# An antibody Fv against a DUF721 domain-containing protein

The starting design was an antibody Fv modelled against a DUF721 domain-containing protein, with both its heavy and light chains touching the target.

Target sequence: MPIAKALAQHEGLARLGALLQASNRRMAVVQPALPGALVRFVKPGPVDEEGWTLLAANAAVAAKLRHLQPRLEDMLMEAGLVPSKVRVKVQSQGG

Starting design: VH: QITLKESGPTLVKPTQTLTLTCTVSGFDLSTWIKHWIRQPPGKALEWLGVIVPKGETRYNAAFMSRLTITKDNSKNQVVLTMNNMDPVDTATYYCARAVYYDPTIDYWGQGTLVTVSS VL: DIQMTQSPSSLSASVGDRVTITCKASQDIKKYLAWYQQKPGKAPKLLIYDASNRFTGVPDRFSGSGYGTDFTFTISSLQPEDIATYFCQQQHYLPQTFGQGTKLEIK

Folding the sequences together gives this model.
Amino acid sequence: MPIAKALAQHEGLARLGALLQASNRRMAVVQPALPGALVRFVKPGPVDEEGWTLLAANAAVAAKLRHLQPRLEDMLMEAGLVPSKVRVKVQSQGG
Amino acid sequence: QITLKESGPTLVKPTQTLTLTCTVSGFDLSTWIKHWIRQPPGKALEWLGVIVPKGETRYNAAFMSRLTITKDNSKNQVVLTMNNMDPVDTATYYCARAVYYDPTIDYWGQGTLVTVSS
Amino acid sequence: DIQMTQSPSSLSASVGDRVTITCKASQDIKKYLAWYQQKPGKAPKLLIYDASNRFTGVPDRFSGSGYGTDFTFTISSLQPEDIATYFCQQQHYLPQTFGQGTKLEIK
Repeated sequence: MPIAKALAQHEGLARLGALLQASNRRMAVVQPALPGALVRFVKPGPVDEEGWTLLAANAAVAAKLRHLQPRLEDMLMEAGLVPSKVRVKVQSQGG
Repeated sequence: QITLKESGPTLVKPTQTLTLTCTVSGFDLSTWIKHWIRQPPGKALEWLGVIVPKGETRYNAAFMSRLTITKDNSKNQVVLTMNNMDPVDTATYYCARAVYYDPTIDYWGQGTLVTVSS
Repeated sequence: DIQMTQSPSSLSASVGDRVTITCKASQDIKKYLAWYQQKPGKAPKLLIYDASNRFTGVPDRFSGSGYGTDFTFTISSLQPEDIATYFCQQQHYLPQTFGQGTKLEIK
């Protein structure tokens, strides 16, 4: 079992639930700024002490999200969600 | 045991700069957001600003031009600096914390009264 | 800035009574409202977050409800140790803003 992943899971199921809820809250805040066609290709990713990750289905979606990134960060800040930094990553798939 | 304690001067003259230090203990703190909040006598609490573990700050626009929040993780301290103090800034000043993934403030310091008068 | 209108400003009740306090937000804050208890000379204590969730160690007699702009805080059976000021805080917009408080007394 990978040590880092095992340690995160040992911080408790309650904390994992809270982190998932925090990611979903951020997604709900920014979703109105996403073009409707784009929404289904974007998933909320992890929240950490530096910020929040948006997962793009592919590089084209990621590029569009990066253009929106300053607006998304402003929306999070206005909603009192700090840290407000947004990271965009392409979600790799194995199959 | 989680504690936050505000310290600094209790009397400041108009135009002077206020510096308050919040010393924290009982929690491992690269993961916690720190807030400064004040309460003028007989009035509602006012949120001043916040600093996150990596140093990002957000300030209430009403105070932004004269407010700075900094931190020193090695000393477990968060510092509020507020320039150009005025008698209307007389208030009890609190530091408080929230976990980085939830803006809810769960623990507050006892507060320190700062009086601004000549 | 979001204005939080809290009522009543003061309240007197007997031990065992059901006590209700309300907060109204000037615009939609979803569920992102907290309730605090503050006793004289003491730091505020968190009771309720996200409108309805009790914080760790908070007795079952404390509850909250609401969504959007209208929120209610209830003590189901008042105890002598519940003498305090209670206030709400919205956490959906910066700056976070607070109600003026409700001073609760035992008659």

Residues are numbered sequentially along each chain, without an antibody numbering scheme. All structures and binding effects were computed, and would need experiments to confirm them.

Heavy Ile33, Val50 and Val52 gathered around target Val82, in a loop, while heavy Glu56 hydrogen-bonded to the backbone of target Ser84 and heavy Arg58 lay against target Met77. Heavy Pro53 and Lys54 met an acidic target loop at Glu49 and Glu50. In CDR-H3, Tyr100 and Tyr101 reached the helix bearing target Leu19. Heavy Pro103 and light Tyr32 and Gln91 surrounded target Arg25, and light Leu94 formed a backbone hydrogen bond with target Glu78.

## Heavy K54R and R58E, light Y93L

These mutations produced weaker predicted binding than the starting design, which remained the current lead. Heavy Arg54 touched target Glu49 and Glu50 but lacked the lysine's salt bridge to Glu50. Heavy Glu58 still lay against target Met77, and light residue 93 stayed peripheral. The missing salt bridge is a plausible cause: preserving a charge need not preserve an ion pair.

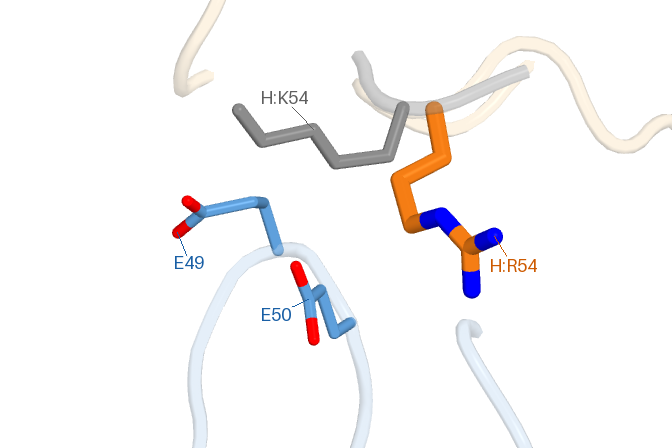
Heavy K54R beside target Glu49 and Glu50, with the old side chain gray, the new one orange and target residues blue. Dashes in these pictures mark polar contacts in a single prediction; a bond that most other predictions lack is treated as absent in the text.

## Heavy T31K, light Q91N

This mutant outperformed the starting design in the predictions and became the current lead. In CDR-H1, Thr31 had made no lasting contact, whereas Lys31 formed a salt bridge with target Glu49, despite lying near the like charge of target Arg15. Light Asn91 retained the backbone hydrogen bond to target Arg25 and added another hydrogen bond to it. Either gain could have outweighed the loss of contact between heavy Pro53 and target Glu49.

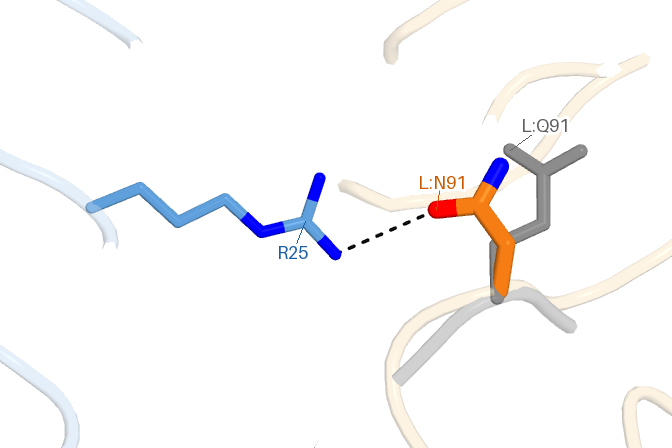
Light Q91N beside target Arg25.

## Heavy E56K, light N91D

Predicted binding fell sharply after these mutations, and neither was kept. Heavy Glu56 had hydrogen-bonded to the backbone of target Ser84, and light Asn91 to target Arg25. The mutant could not be placed reliably, so its contacts are unknown. A lysine side chain cannot accept a hydrogen bond as glutamate does, which may have contributed.

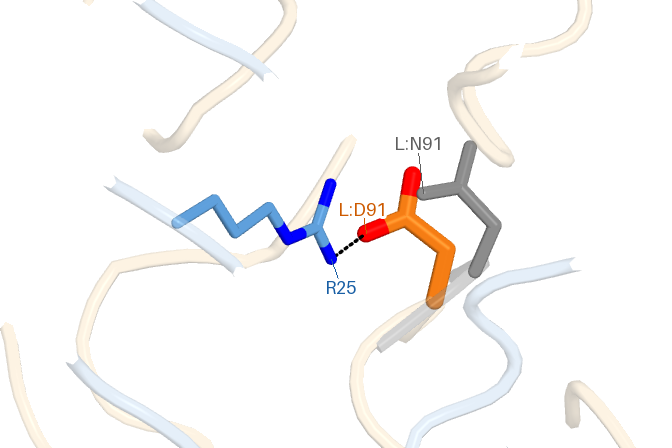
Light N91D beside target Arg25.

## Heavy S30T and Y101R

With this pair, modelled binding weakened, and the current lead stood. Heavy Thr30 lost the serine's faint contact with target Glu49. Heavy Tyr101 had rested on target Ala18 and Leu19; the arginine lay against Leu19 and Ala22 and hydrogen-bonded through its backbone to target Arg26. It also brought positive charge near target Arg15, a possible source of repulsion.

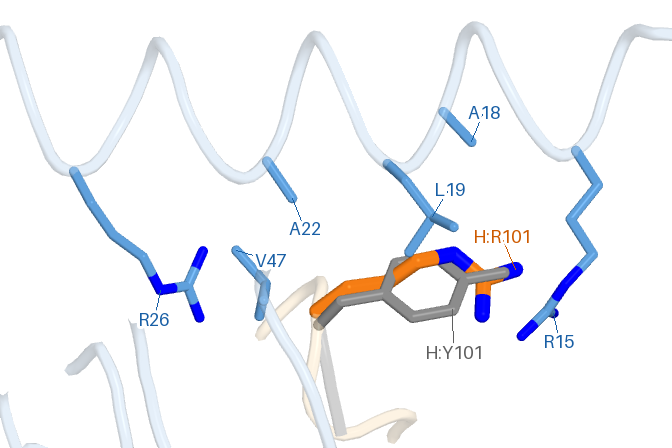
Heavy Y101R among target Arg15, Ala18, Leu19, Ala22 and Arg26.

## Heavy E56K and D102S, light H92Y

When these mutations were modelled, the complex was destabilized, and they were dropped. Heavy Lys56 made no lasting contact, forfeiting the hydrogen bond to target Ser84. Heavy residue 102 had no steady partner before or after, and light Tyr92, like the histidine, only grazed target Arg25 and Ala79. The loss of Glu56 is the likeliest explanation, although it was not isolated.

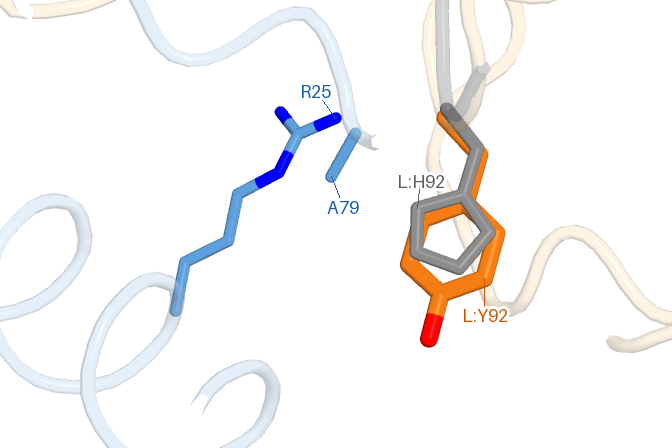
Light H92Y beside target Arg25 and Ala79.

## Heavy I33V and K34I, light Y93G

This set produced tighter predicted binding and was carried into the current lead. Heavy Val33 touched target Val82 more lightly than the isoleucine had, heavy residue 34 stayed out of contact, and light Gly93 brushed target Gly80 as well as Glu78 and Ala79. These contacts do not explain the gain. Elsewhere, the backbone of heavy Tyr101 acquired a hydrogen bond to target Arg26, suggesting an indirect effect on how the loops settled.

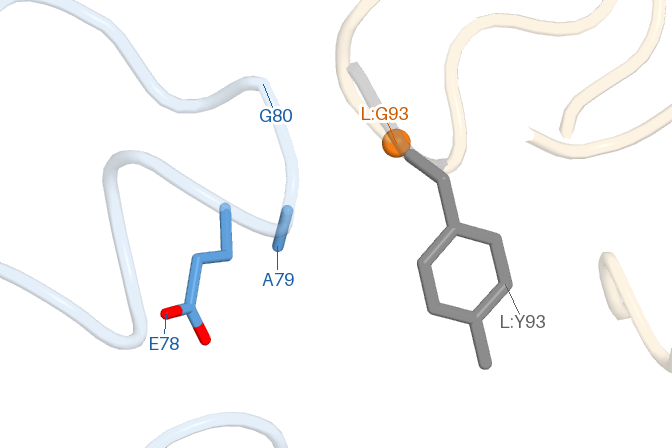
Light Y93G beside target Glu78, Ala79 and Gly80.

## Heavy Y100D, light L94V

This mutant was predicted to underperform the current lead and was set aside. Heavy Tyr100 had hydrogen-bonded to target Arg15 and spread across Leu19, Val47, Asp48 and Glu49. The aspartate formed a salt bridge with Arg15 but reached only the helix. Light Val94 kept the backbone bond to target Glu78 while losing contact with Gly80. The new ion pair apparently could not repay the surface given up by the smaller side chains.

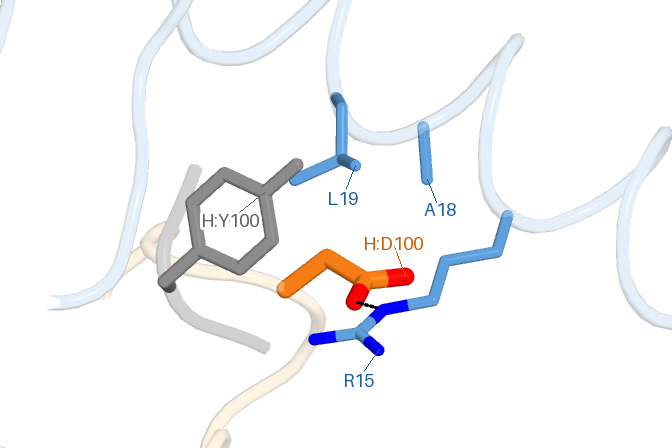
Heavy Y100D near target Arg15, Ala18 and Leu19, with the old binder laid onto the new pose.

## Heavy Y100Q, light Y32Q

Computed binding moved steeply downward, leaving the current lead in place. Heavy Gln100 held none of the tyrosine's contacts, and light Gln32 only skimmed target Arg25, against which the ring had rested. The Fv also shifted, separating heavy Val50 from target Val82. Flat aromatic rings offer broad packing surfaces, and replacing both with flexible amides may have loosened the whole arrangement.

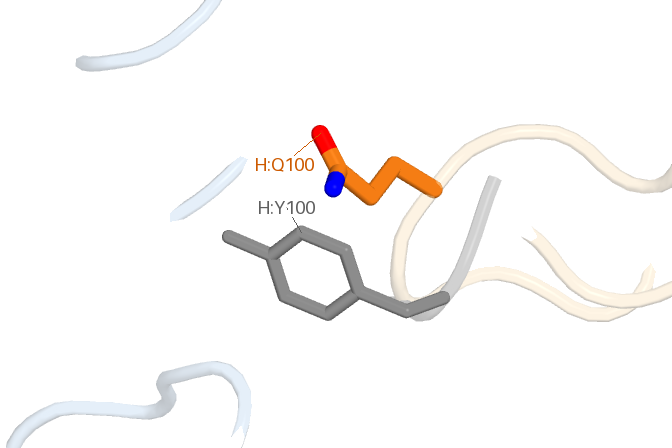
Heavy Y100Q, with the old binder laid onto the new pose and no target residue close enough to draw.

## Heavy K31G and P103E, light H92L

With these mutations, predicted binding weakened greatly, and none was retained. Heavy Lys31 had contacted target Glu49, heavy Pro103 had fitted against target Arg25 and Leu81, and light His92 had been marginal. No dependable arrangement emerged for the mutant. Removing the lysine, or replacing a rigid proline with a charge beside Leu81, could have been costly.

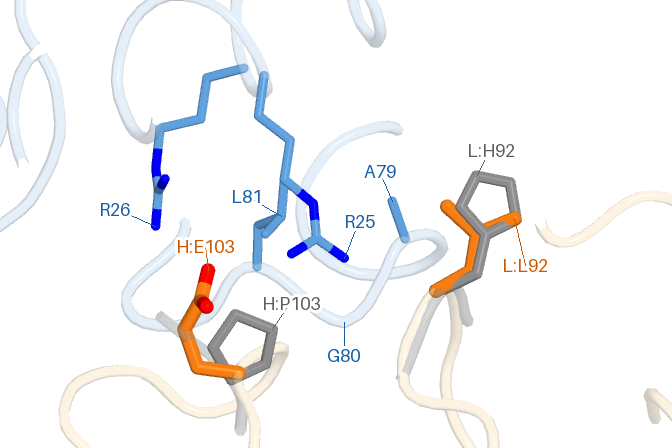
Heavy P103E and light H92L near target Arg25, Arg26, Ala79, Gly80 and Leu81, with the mutant laid onto the earlier design's pose.

## Heavy R58I and Y101F

The modelled complex was strongly destabilized by this pair, which was discarded. Heavy Arg58 had lain against target Met77, and heavy Tyr101 against target Ala18, Leu19 and Ala22, with a backbone bond to Arg26. The mutant's placement was too uncertain to show whether the branched isoleucine or the missing hydroxyl mattered more.

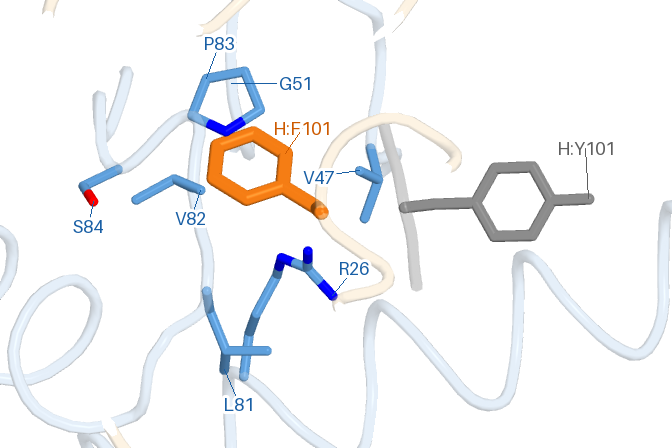
Heavy Y101F near target Arg26, Val47 and Leu81 to Ser84, with the mutant laid onto the earlier design's pose.

## Heavy V52G and R58G

These glycines in CDR-H2 produced tighter predicted binding, and the mutant became the current lead. Heavy Val52 had packed against target Val82 and Pro83, and heavy Arg58 against Met77; the glycines scarcely reached Val82 and Met77. Their neighbours gained contacts instead: heavy Pro53 with target Pro83, heavy Lys54 with target Glu49, and heavy Glu56 with target Met77. Less bulk or a freer backbone may have let the loop fit more closely, although heavy Lys31 and Tyr100 lost some packing.

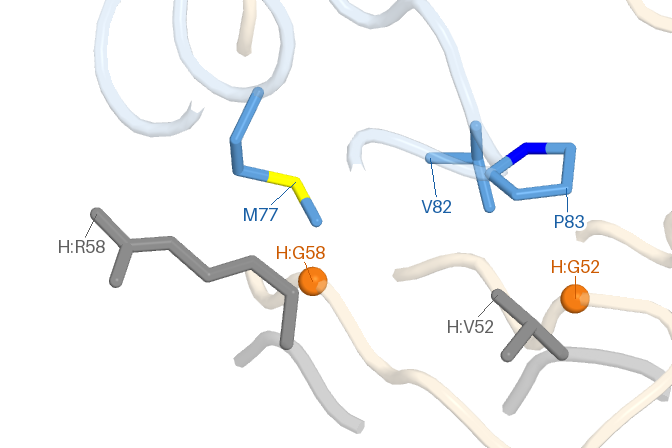
Heavy V52G and R58G beside target Met77, Val82 and Pro83.

## Heavy D102S, light N91D

This mutant roughly matched the current lead in the predictions and was not adopted. Heavy Asp102 had by now formed a salt bridge with target Arg25, which serine gave up. Light Asp91 kept its backbone bond to Arg25 and replaced the asparagine's other hydrogen bond with a salt bridge. The arginine's acidic partner thus moved between chains, and the effects may have cancelled.

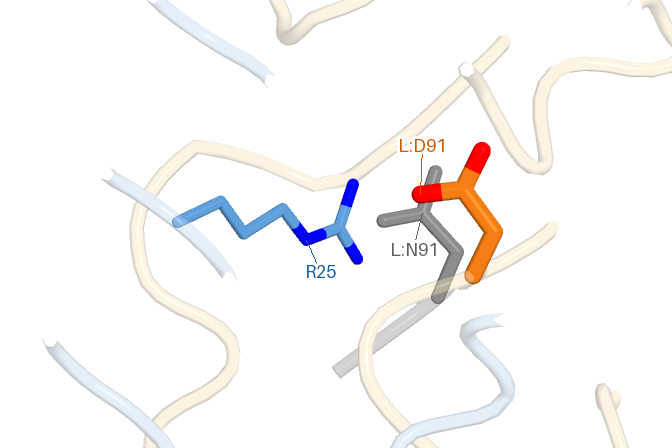
Light N91D next to target Arg25.

## Heavy K54N, light Y32S

Predicted binding declined after these mutations, so the current lead stayed. Heavy Lys54 had lain along target Glu49 and Glu50, which the shorter, neutral asparagine hardly reached. Light Ser32 exchanged the ring's packing against target Arg25 for a hydrogen bond. That bond seemingly did not offset the combined loss of aromatic surface and complementary charge.

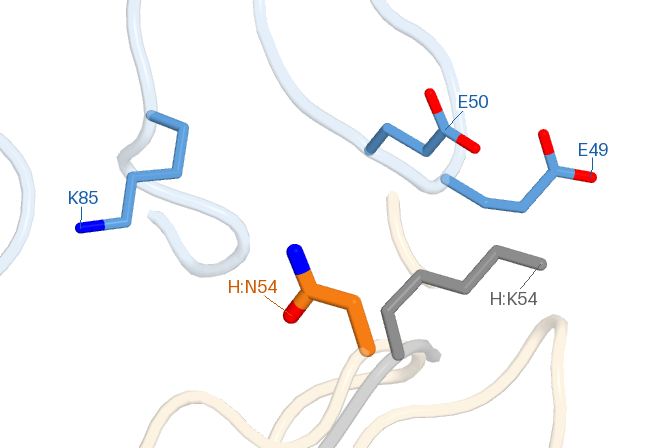
Heavy K54N beside target Glu49, Glu50 and Lys85.

## Heavy P103Y, light L94I

With this pair, computed binding weakened severely, and both mutations were dropped. Heavy Tyr103 still contacted target Arg25 and Leu81. Light Ile94 preserved the backbone bond to target Glu78 but packed against that residue in place of Met77 and Gly80. Such modest changes do not account for so large a loss; proline's restraint on CDR-H3 may have mattered.

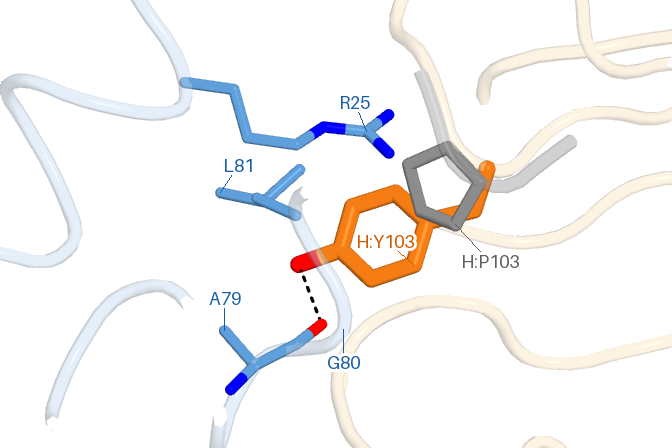
Heavy P103Y among target Arg25, Ala79, Gly80 and Leu81.

## Heavy P53G and E56K

When this mutant was modelled, the complex was less stable than with the current lead, which was retained. Heavy Pro53 had rested on target Glu49 and Pro83. Heavy Glu56 had touched target Met77 and hydrogen-bonded to both the backbone and side chain of Ser84. Neither replacement held a lasting contact, which probably weakened the grip of CDR-H2.

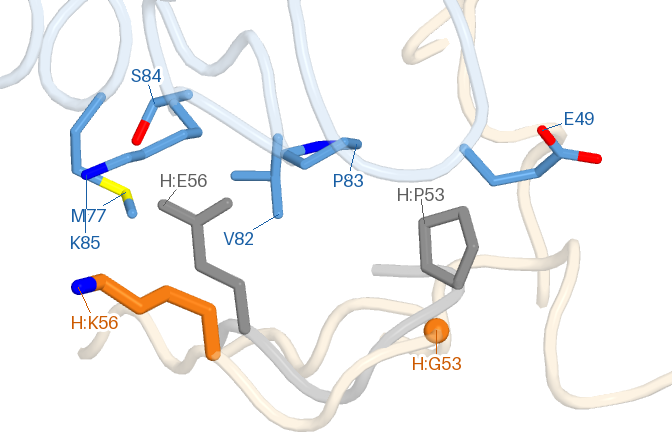
Heavy E56K and P53G near target Glu49, Met77 and Val82 to Lys85.

## The final design

The best design overall carried heavy T31K, I33V, K34I, V52G and R58G with light Q91N and Y93G. It was predicted to bind far better than the start, with a confidently modelled interface.

Final sequence: VH: QITLKESGPTLVKPTQTLTLTCTVSGFDLSKWVIHWIRQPPGKALEWLGVIGPKGETGYNAAFMSRLTITKDNSKNQVVLTMNNMDPVDTATYYCARAVYYDPTIDYWGQGTLVTVSS VL: DIQMTQSPSSLSASVGDRVTITCKASQDIKKYLAWYQQKPGKAPKLLIYDASNRFTGVPDRFSGSGYGTDFTFTISSLQPEDIATYFCQQNHGLPQTFGQGTKLEIK

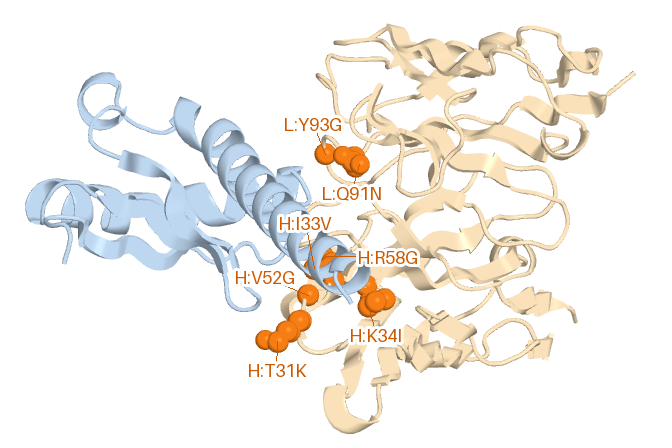
The whole final complex, with the target pale blue, the binder pale orange and side chains that differ from the start as orange spheres.

## What the target wants from a binder

Because mutations always came in groups, preferences at single positions are inferences. The predictions favored lysines at heavy 31 and 54 facing target Glu49 and Glu50, and tyrosines at heavy 100 and 101 spanning the target's Arg15 to Leu19 and Val47 to Glu49 stretches. Around target Arg25, they favored packing from light Tyr32 and heavy Pro103, hydrogen bonds from light Asn91, and an acidic partner, which served about equally at heavy 102 or light 91.

Along target Met77 to Ser84, the preferred binder offered nonpolar contacts from heavy Val33, Val50 and Pro53 and light Leu94, with heavy Glu56 accepting hydrogen bonds. Glycine suited the nearby heavy 52 and 58 and light 93.

The predictions disfavored every combination that put lysine at heavy 56, replaced heavy Lys54, heavy Pro103 or light Leu94, or removed a tyrosine from heavy 100, heavy 101 or light 32, even when the replacement gained a hydrogen bond or salt bridge.